Side-chain recognition at the surface of a replication protein A OB domain

The target is an OB domain from a replication protein A OB domain-containing protein of Macrosiphini, a tribe of aphids. The site considered here lies mostly on its β-strands and adjoining loops, and mixes aromatic, aliphatic and charged side chains. All structures and binding effects described below came from computation, and none was measured.

Target sequence: MEFEFIKLKNLADVNKDQTIDIIGIIKHIGKVQTSTTAKGAILKRKEIVIIDDTKSKISLILWDTPQIDNFEGTVNDSIILKNVQVFDYYGVKNLGHPSITLINSNIEEAKRLTQ

Starting binder, a helical miniprotein of 94 residues: MKSAKEVFKDKGIETLNELANYLNEDIEEKIDFIGENVTDEEELEKLLKSILGFVKDGFVLKDKEIKEKLIDVLKEKFSKYDIVDEYIEELRKN

Here is the predicted structure of the unmutated complex.
């Protein structure tokens, strides 16, 4: 599996809706939140705050109930997101819909972040 | 008047949790500020689009009384603009 990690401080250069690879440390794991869509449907989300070695942080939003229920990370774990989508709320970016999520991977970059 | 993007940058908002906290803090005062300071239709529409987006995505409190306060400000201060009725309808749906 190959990665091309983008630093969080450089996300301003990434196009909206583009997918990227990121690596960081879990800073915060939010409680499950509910919202109501425009059509009245109930939507769940879970926020995971990730910080990287640039000291920038970003939200990963898990929208899918299996991803929410199966999330196995804890605070201070390393996290890798493969092909994650980038969203933008007036300059405040967030990540969603990763293809693969790796917690405490054995790759050198993840080991370096946890030292 | 600073844009939403400039305000969030100036406040150092980096995560959606920080954004939600900012938006909900003193929200009634922010609504009053809109009524007192927004002076043209283009500015109002940009602001209403952002507010509706935050409401639809669940970032702003879903308190009915606060939503009606915004609607009252729109009716009182901005009824001269053609777009207002459409945004009031959208706010009531969400």
């Amino acid at each position: 599996m190959e990665f091309e990690f983008i630093k969080l401080k450089n996300l301003a250069d990434v196009n909206k809706d583009q997918t990227i690879d990121i690596i960081g440390i879990i800073k915060h794991i939010g409680k499950v939140q509910t919202s109501t869509t425009a059509k009245g449907a109930i939507l769940k989300r879970k926020e995971i705050v990730i910080i990287d070695d640039t000291k920038s942080k970003i939200s990963l939003i898990l929208w899918d109930t299996p991803q929410i229920d199966n999330f196995e990370g804890t605070v201070n774990d390393s996290i890798i997101l493969k092909n994650v989508q980038v969203f933008d709320y007036y300059g405040v970016k967030n990540l969603g819909h990763p293809s693969i999520t790796l917690i405490n991977s054995n790759i050198e970059e993840a080991k370096r972040l946890t030292q | 008047m600073k844009s939403a993007k400039e305000v969030f940058k100036d406040k150092g908002i980096e995560t959606l949790n920080e954004l939600a906290n900012y938006l909900n803090e003193d929200i009634e005062e922010k609504i009053d500020f809109i009524g007192e300071n927004v002076t043209d239709e283009e500015e109002l529409e940009k602001l209403l689009k952002s507010i509706l987006g935050f409401v639809k995505d669940g970032f702003v409190l879903k308190d009915k009384e606060i939503k009606e306060k915004l609607i009252d400000v729109l009716k009182e201060k901005f009824s001269k603009y053609d777009i207002v009725d459409e945004y009031i309808e959208e706010l009531r749906k969400n």

The starting binder could not be placed reliably on the target. Each candidate was made by editing the best design so far and was compared with it. Edits always refer to the binder.

1. The first candidate combined E14D, in a loop, with L16F, in helix 2. Neither original residue had a known partner. It ranked lower than the start and was set aside. Its placement was also uncertain, so no contact explained the difference.

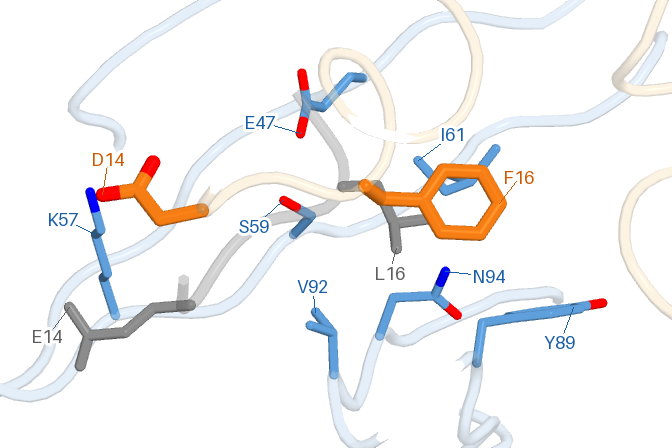
Edits E14D and L16F near target E47, K57, S59, I61 and Y89, with old side chains gray, new ones orange and target residues blue. Throughout, dashed lines are the polar contacts of just the one model drawn; some don't hold up in repeat predictions, and the text doesn't count them.

2. K5Y put an aromatic ring in helix 1, and L19K put a charge in helix 2, again at positions without established contacts. Predicted binding was weaker. No dependable binding mode emerged, leaving the cause open.

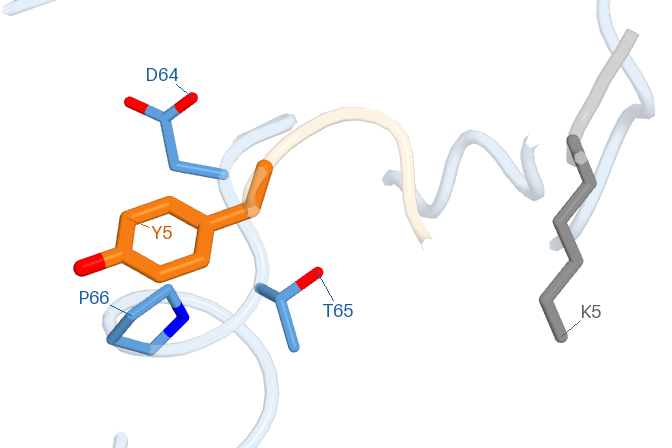
K5Y near target D64, T65 and P66, with the old binder superimposed on the new pose.

3. A4E added an acid to helix 1, while E14W replaced the loop's acid with a large ring. The old residues had no defined partners. The pair was predicted to destabilize the complex, whose geometry remained too uncertain to show why.

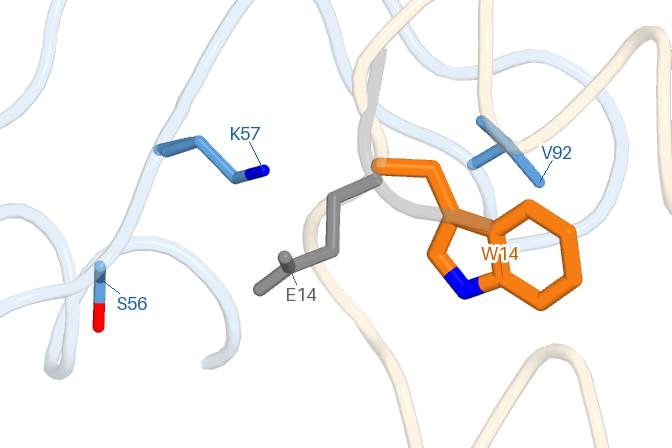
E14W with target S56, K57 and V92.

4. K5E reversed a charge in helix 1, and S50V exchanged a hydroxyl-bearing side chain for a branched nonpolar one in helix 4. Neither old residue had an assignable contact. This candidate ranked far higher and became the best design so far. The binder now had a defined position, with its E5 against target Y90 and G91 and its V50 grazing Y90. Valine may have suited the aromatic surface better than serine, but neither edit could be credited alone.

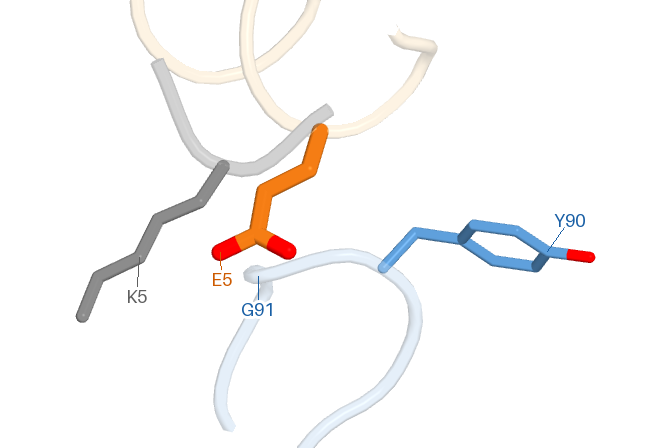
K5E with target Y90 and G91.

5. Next came E5M, I13L and L19F. Binder E5 had rested on target Y90 and G91, the loop residue I13 on target V92, and L19 on target Y89. The edits were predicted to weaken binding greatly, and the binder lost its defined position. All the replacements were hydrophobic, which suggested that nonpolar character was insufficient without a matching shape.

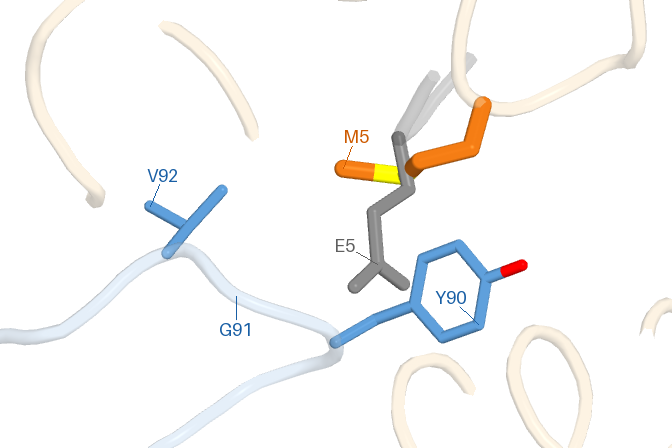
E5M with target Y90, G91 and V92.

6. This candidate carried E14I, L19A and F54W. Binder E14 had lain along target K57 and hydrogen-bonded to its backbone. Binder L19 had touched target Y89, and F54, in helix 4, both Y89 and Y90. The result ranked far worse, with no trustworthy placement. A lost polar contact, a gap left by alanine and crowding by tryptophan were all possible causes.

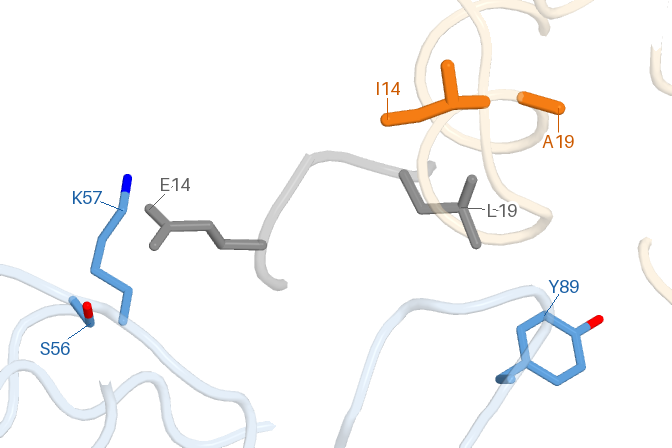
E14I and L19A near target S56, K57 and Y89, with the variant superimposed on the earlier pose.

7. L16F and N17D altered neighbors in helix 2. Binder L16 had nestled among target S59, I61, Y89, V92 and N94, with backbone hydrogen bonds to E47 and S59. Binder N17 had also made a backbone hydrogen bond with target E47. Predicted binding was much weaker, and the arrangement became uncertain. Aspartate may have been repelled by target E47, although its effect could not be separated from that of the ring.

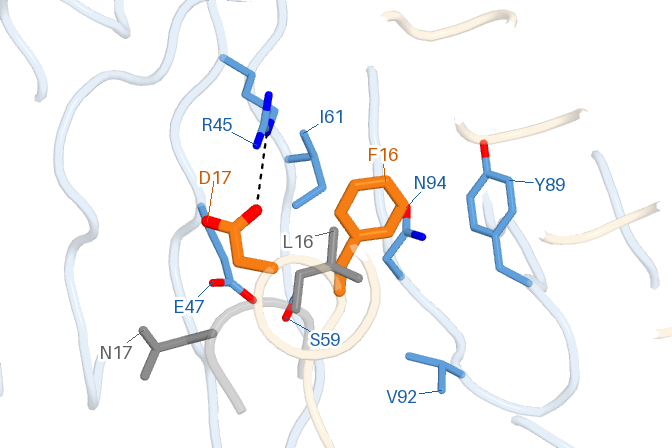
L16F and N17D with target R45, E47, S59, I61, Y89, V92 and N94.

8. E14A, E18L and F59M were tried together. Binder E14 had hydrogen-bonded to the backbone of target K57, E18 in helix 2 had formed a salt bridge with that lysine, and the loop residue F59 had touched target Y89. The candidate ranked much lower and could not be positioned reliably. Removing both acids plausibly left the lysine without a complementary partner.

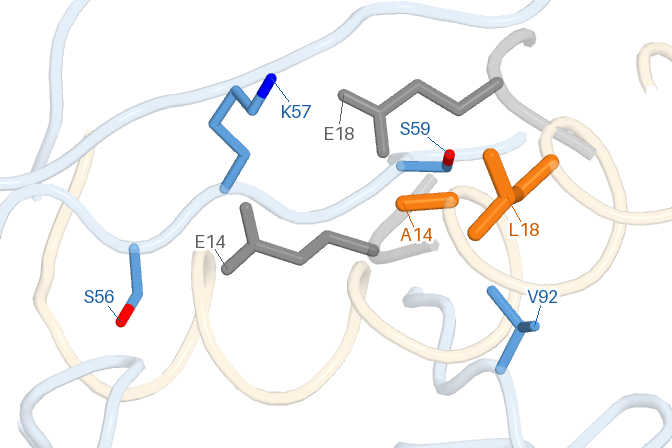
E14A and E18L near target S56, K57, S59 and V92, with the variant superimposed on the earlier pose.

9. Here L16F was combined with D57M, in helix 4, and F59L. Binder L16 had occupied the patch around target I61, Y89 and V92. Binder D57 had made a backbone hydrogen bond with target R45 and had touched and hydrogen-bonded to Y89, which binder F59 also contacted. The edits were predicted to stabilize the complex greatly, and this became the best design so far.

The binder shifted. Its F16 kept the backbone bonds to target E47 and S59 and lay against R45, I61, W63, Y89 and N94. Binder M57 met target W63 and Y89, with a backbone bond to S35, while binder L59 rested on target S35 and R45. Binder N17 gained hydrogen bonds to target Q33 and R45, and binder E14 traded its bond to the backbone of target K57 for a salt bridge. Binder F8 left target Y90, and binder T15 left target K57. Better nonpolar coverage around target W63 probably helped. Since L16F also appeared in candidates 1 and 7, any benefit from it seemed to depend on the accompanying residues.

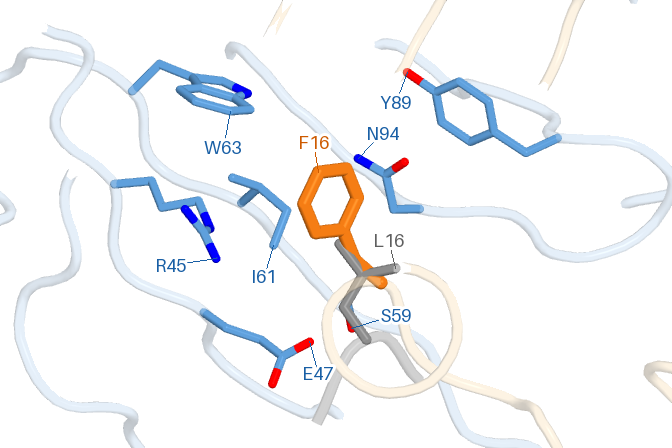
L16F with target R45, E47, S59, I61, W63, Y89 and N94.

10. E5V and L19F changed the binder residues that had covered target Y90 and G91, and target Y89 and V92, respectively. The candidate ranked far lower. Binder V5 made no consistent contact, whereas F19 kept the leucine's partners and F8 regained target Y90. Valine may have been too short to replace glutamate, and the larger ring reached no new partner.

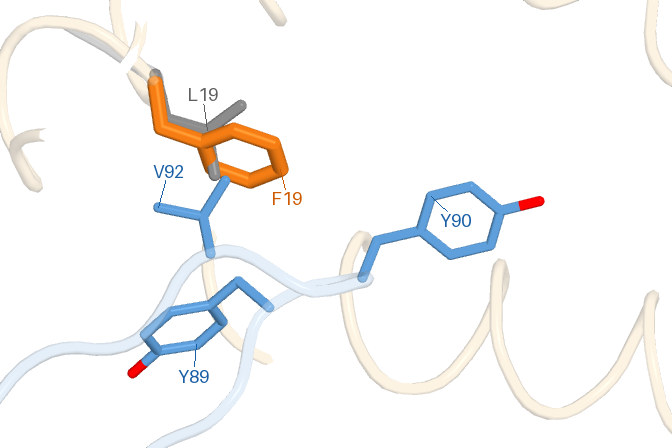
L19F with target Y89, Y90 and V92.

11. The next edits were N17Y and, in helix 4, E43L and V50Y. Binder N17 had hydrogen-bonded to target Q33, R45 and E47. Binder E43 had hydrogen-bonded to target Y90, and V50 had touched both Y89 and Y90. Predicted binding was far weaker, and no clear binding mode survived. Leucine could not supply the glutamate's hydrogen bond, and either new tyrosine may have been too bulky.

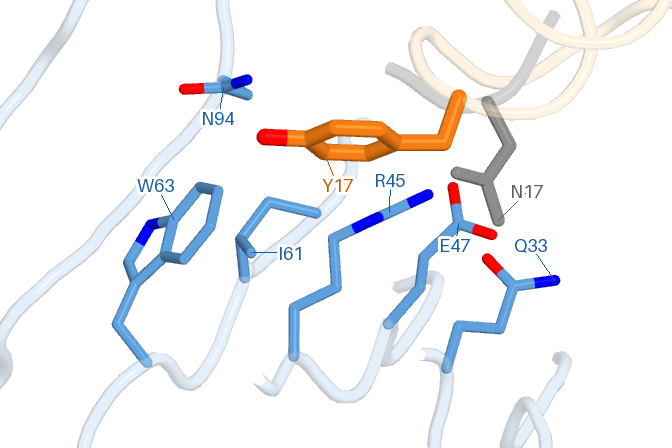
N17Y with target Q33, R45, E47, I61, W63 and N94.

12. E43M and K46V changed helix 4, and N94L changed the binder's last residue. Binder E43 and K46 had both leaned on target Y90, the former with a hydrogen bond, while binder N94 had only brushed target A38. The set was predicted to destabilize the complex severely, and its geometry became unreliable. The tyrosine may have needed both a polar partner and the lysine's long carbon chain.

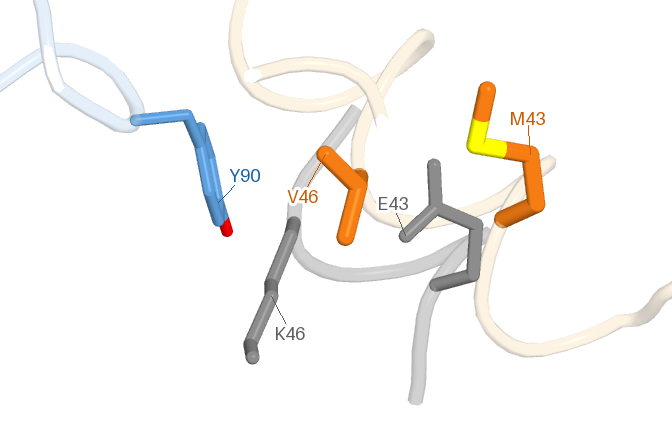
E43M and K46V with target Y90.

13. E14M was paired with N17D. Binder E14 had formed the salt bridge to target K57, and binder N17 the hydrogen bonds to target Q33, R45 and E47. The pair ranked much worse. Binder M14 merely grazed target V92, and binder E5 lost touch with target G91. Binder D17 gained a salt bridge to target R45 but sat against the like-charged E47. As candidate 7 had hinted, a neutral amide, able to donate and accept hydrogen bonds, probably suited this mixed-charge patch better.

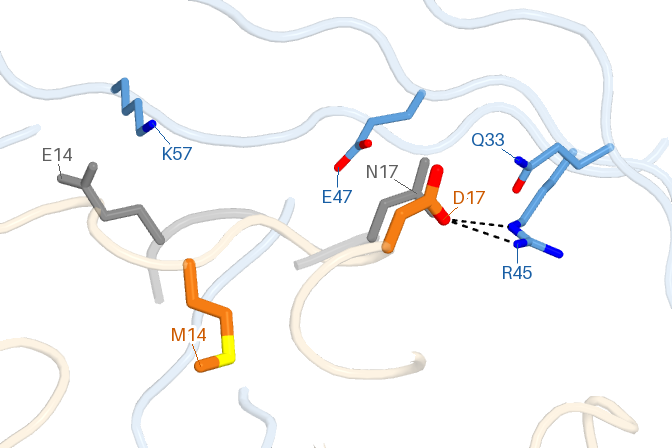
N17D and E14M with target Q33, R45, E47 and K57.

14. This candidate introduced E5Y, E18Y and, in helix 6, K93Q. Binder E5 had contacted target Y90 and G91, while binder E18 and K93 had only skimmed target K57 and K39, respectively. The edits were predicted to weaken binding sharply, leaving the placement in doubt. The change at position 5 was a plausible cause, since it altered the most substantial of these contacts.

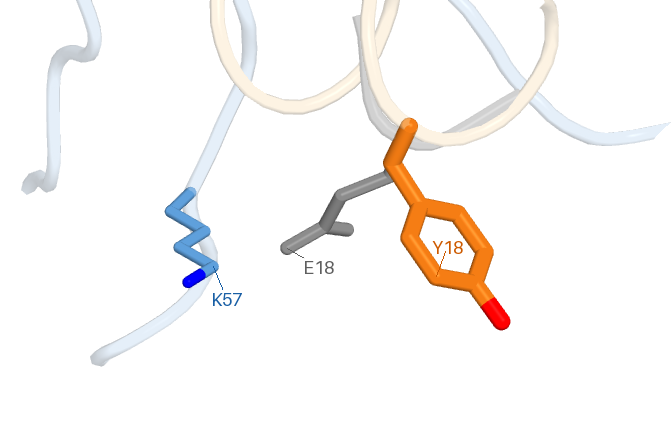
E18Y near target K57, with the variant superimposed on the earlier pose.

15. M57N, L59K and K62L altered helix 4 and the following loop. Binder M57 had covered target W63 and Y89, L59 had lain on target S35 and R45, and K62 had hydrogen-bonded to the backbone of target T36. The candidate ranked far lower and lacked a settled position. Asparagine probably covered the rings poorly, lysine may have been repelled by the arginine, and leucine had no side-chain hydrogen bond donor.

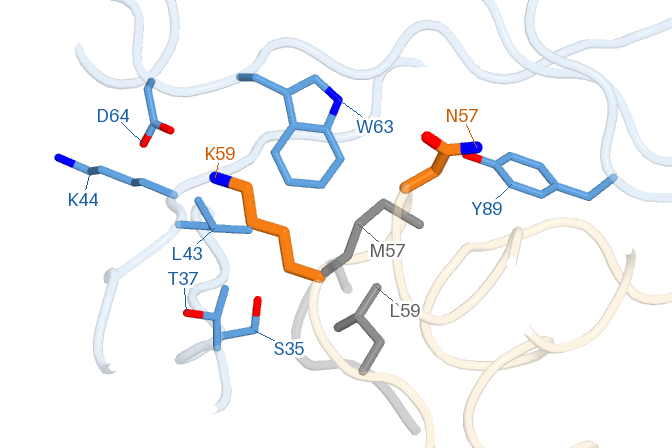
M57N and L59K near target S35, T37, L43, W63 and Y89, with the variant superimposed on the earlier pose.

16. F16Q and F54L each replaced a ring. Binder F16 had filled the patch around target I61, W63 and Y89, and binder F54 had also contacted Y89. Predicted binding was much weaker, with no reliable arrangement. The likely cost was lost nonpolar surface against target Y89 and its neighbors.

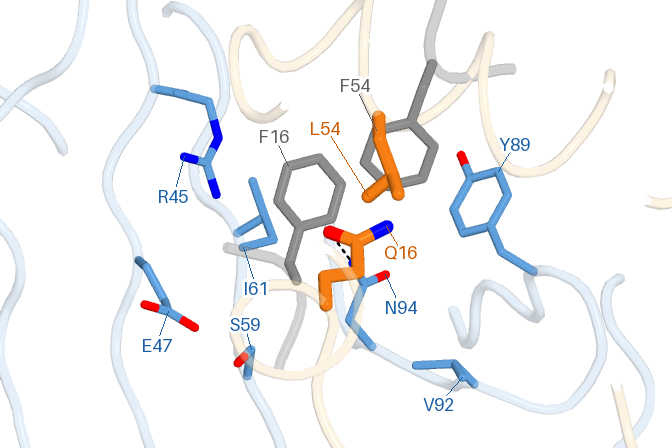
F16Q and F54L with target R45, E47, S59, I61, Y89, V92 and N94.

17. T15Q, in the loop before helix 2, was combined with N17F and F54Y. Binder T15 had touched target V49, N17 had bonded to target Q33, R45 and E47, and F54 had rested on target Y89. This candidate ranked far worse and could not be placed with confidence. Phenylalanine could not reproduce the amide's hydrogen bonds, although the other edits may also have contributed.

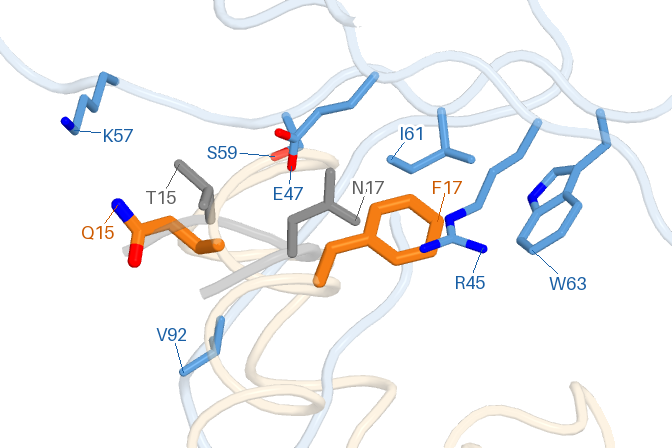
N17F and T15Q near target R45, E47, K57, S59, I61, W63 and V92, with the variant superimposed on the earlier pose.

The best design overall was candidate 9, carrying K5E, L16F, S50V, D57M and F59L. It ranked far higher than the start and had a confidently predicted interface.

Final binder: MKSAEEVFKDKGIETFNELANYLNEDIEEKIDFIGENVTDEEELEKLLKVILGFVKMGLVLKDKEIKEKLIDVLKEKFSKYDIVDEYIEELRKN

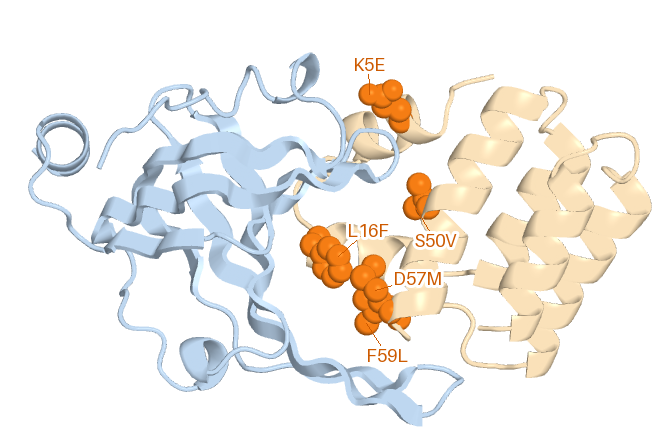
The final complex, with the target pale blue, the binder pale orange and side chains that differ from the start as orange spheres.

Because edits always came in groups, the preferences of individual positions remain inferences. The predictions favored a nonpolar center against target I61, W63, Y89 and V92, supplied by binder F16, L19, F54 and M57, with F8 and I13 also covering the valine. The backbone at binder position 16 anchored this center to target E47 and S59. Target Y90 was best served by a surround of binder A4, E5, E43, K46, L47 and V50, combining nonpolar contact with a hydrogen bond from E43.

At the rim, the predictions favored a neutral amide at binder position 17 for target Q33, R45 and E47, and glutamate at binder position 14 for target K57. They also favored leucine at binder position 59 against target S35 and R45, and lysine at binder position 62 for the backbone of target T36. Changes to avoid, on this evidence, were an acid or a ring at binder position 17, polar replacements at 16 and 57, larger rings at 19 and 54, and hydrophobic substitutes for the glutamates at 5, 14 and 43.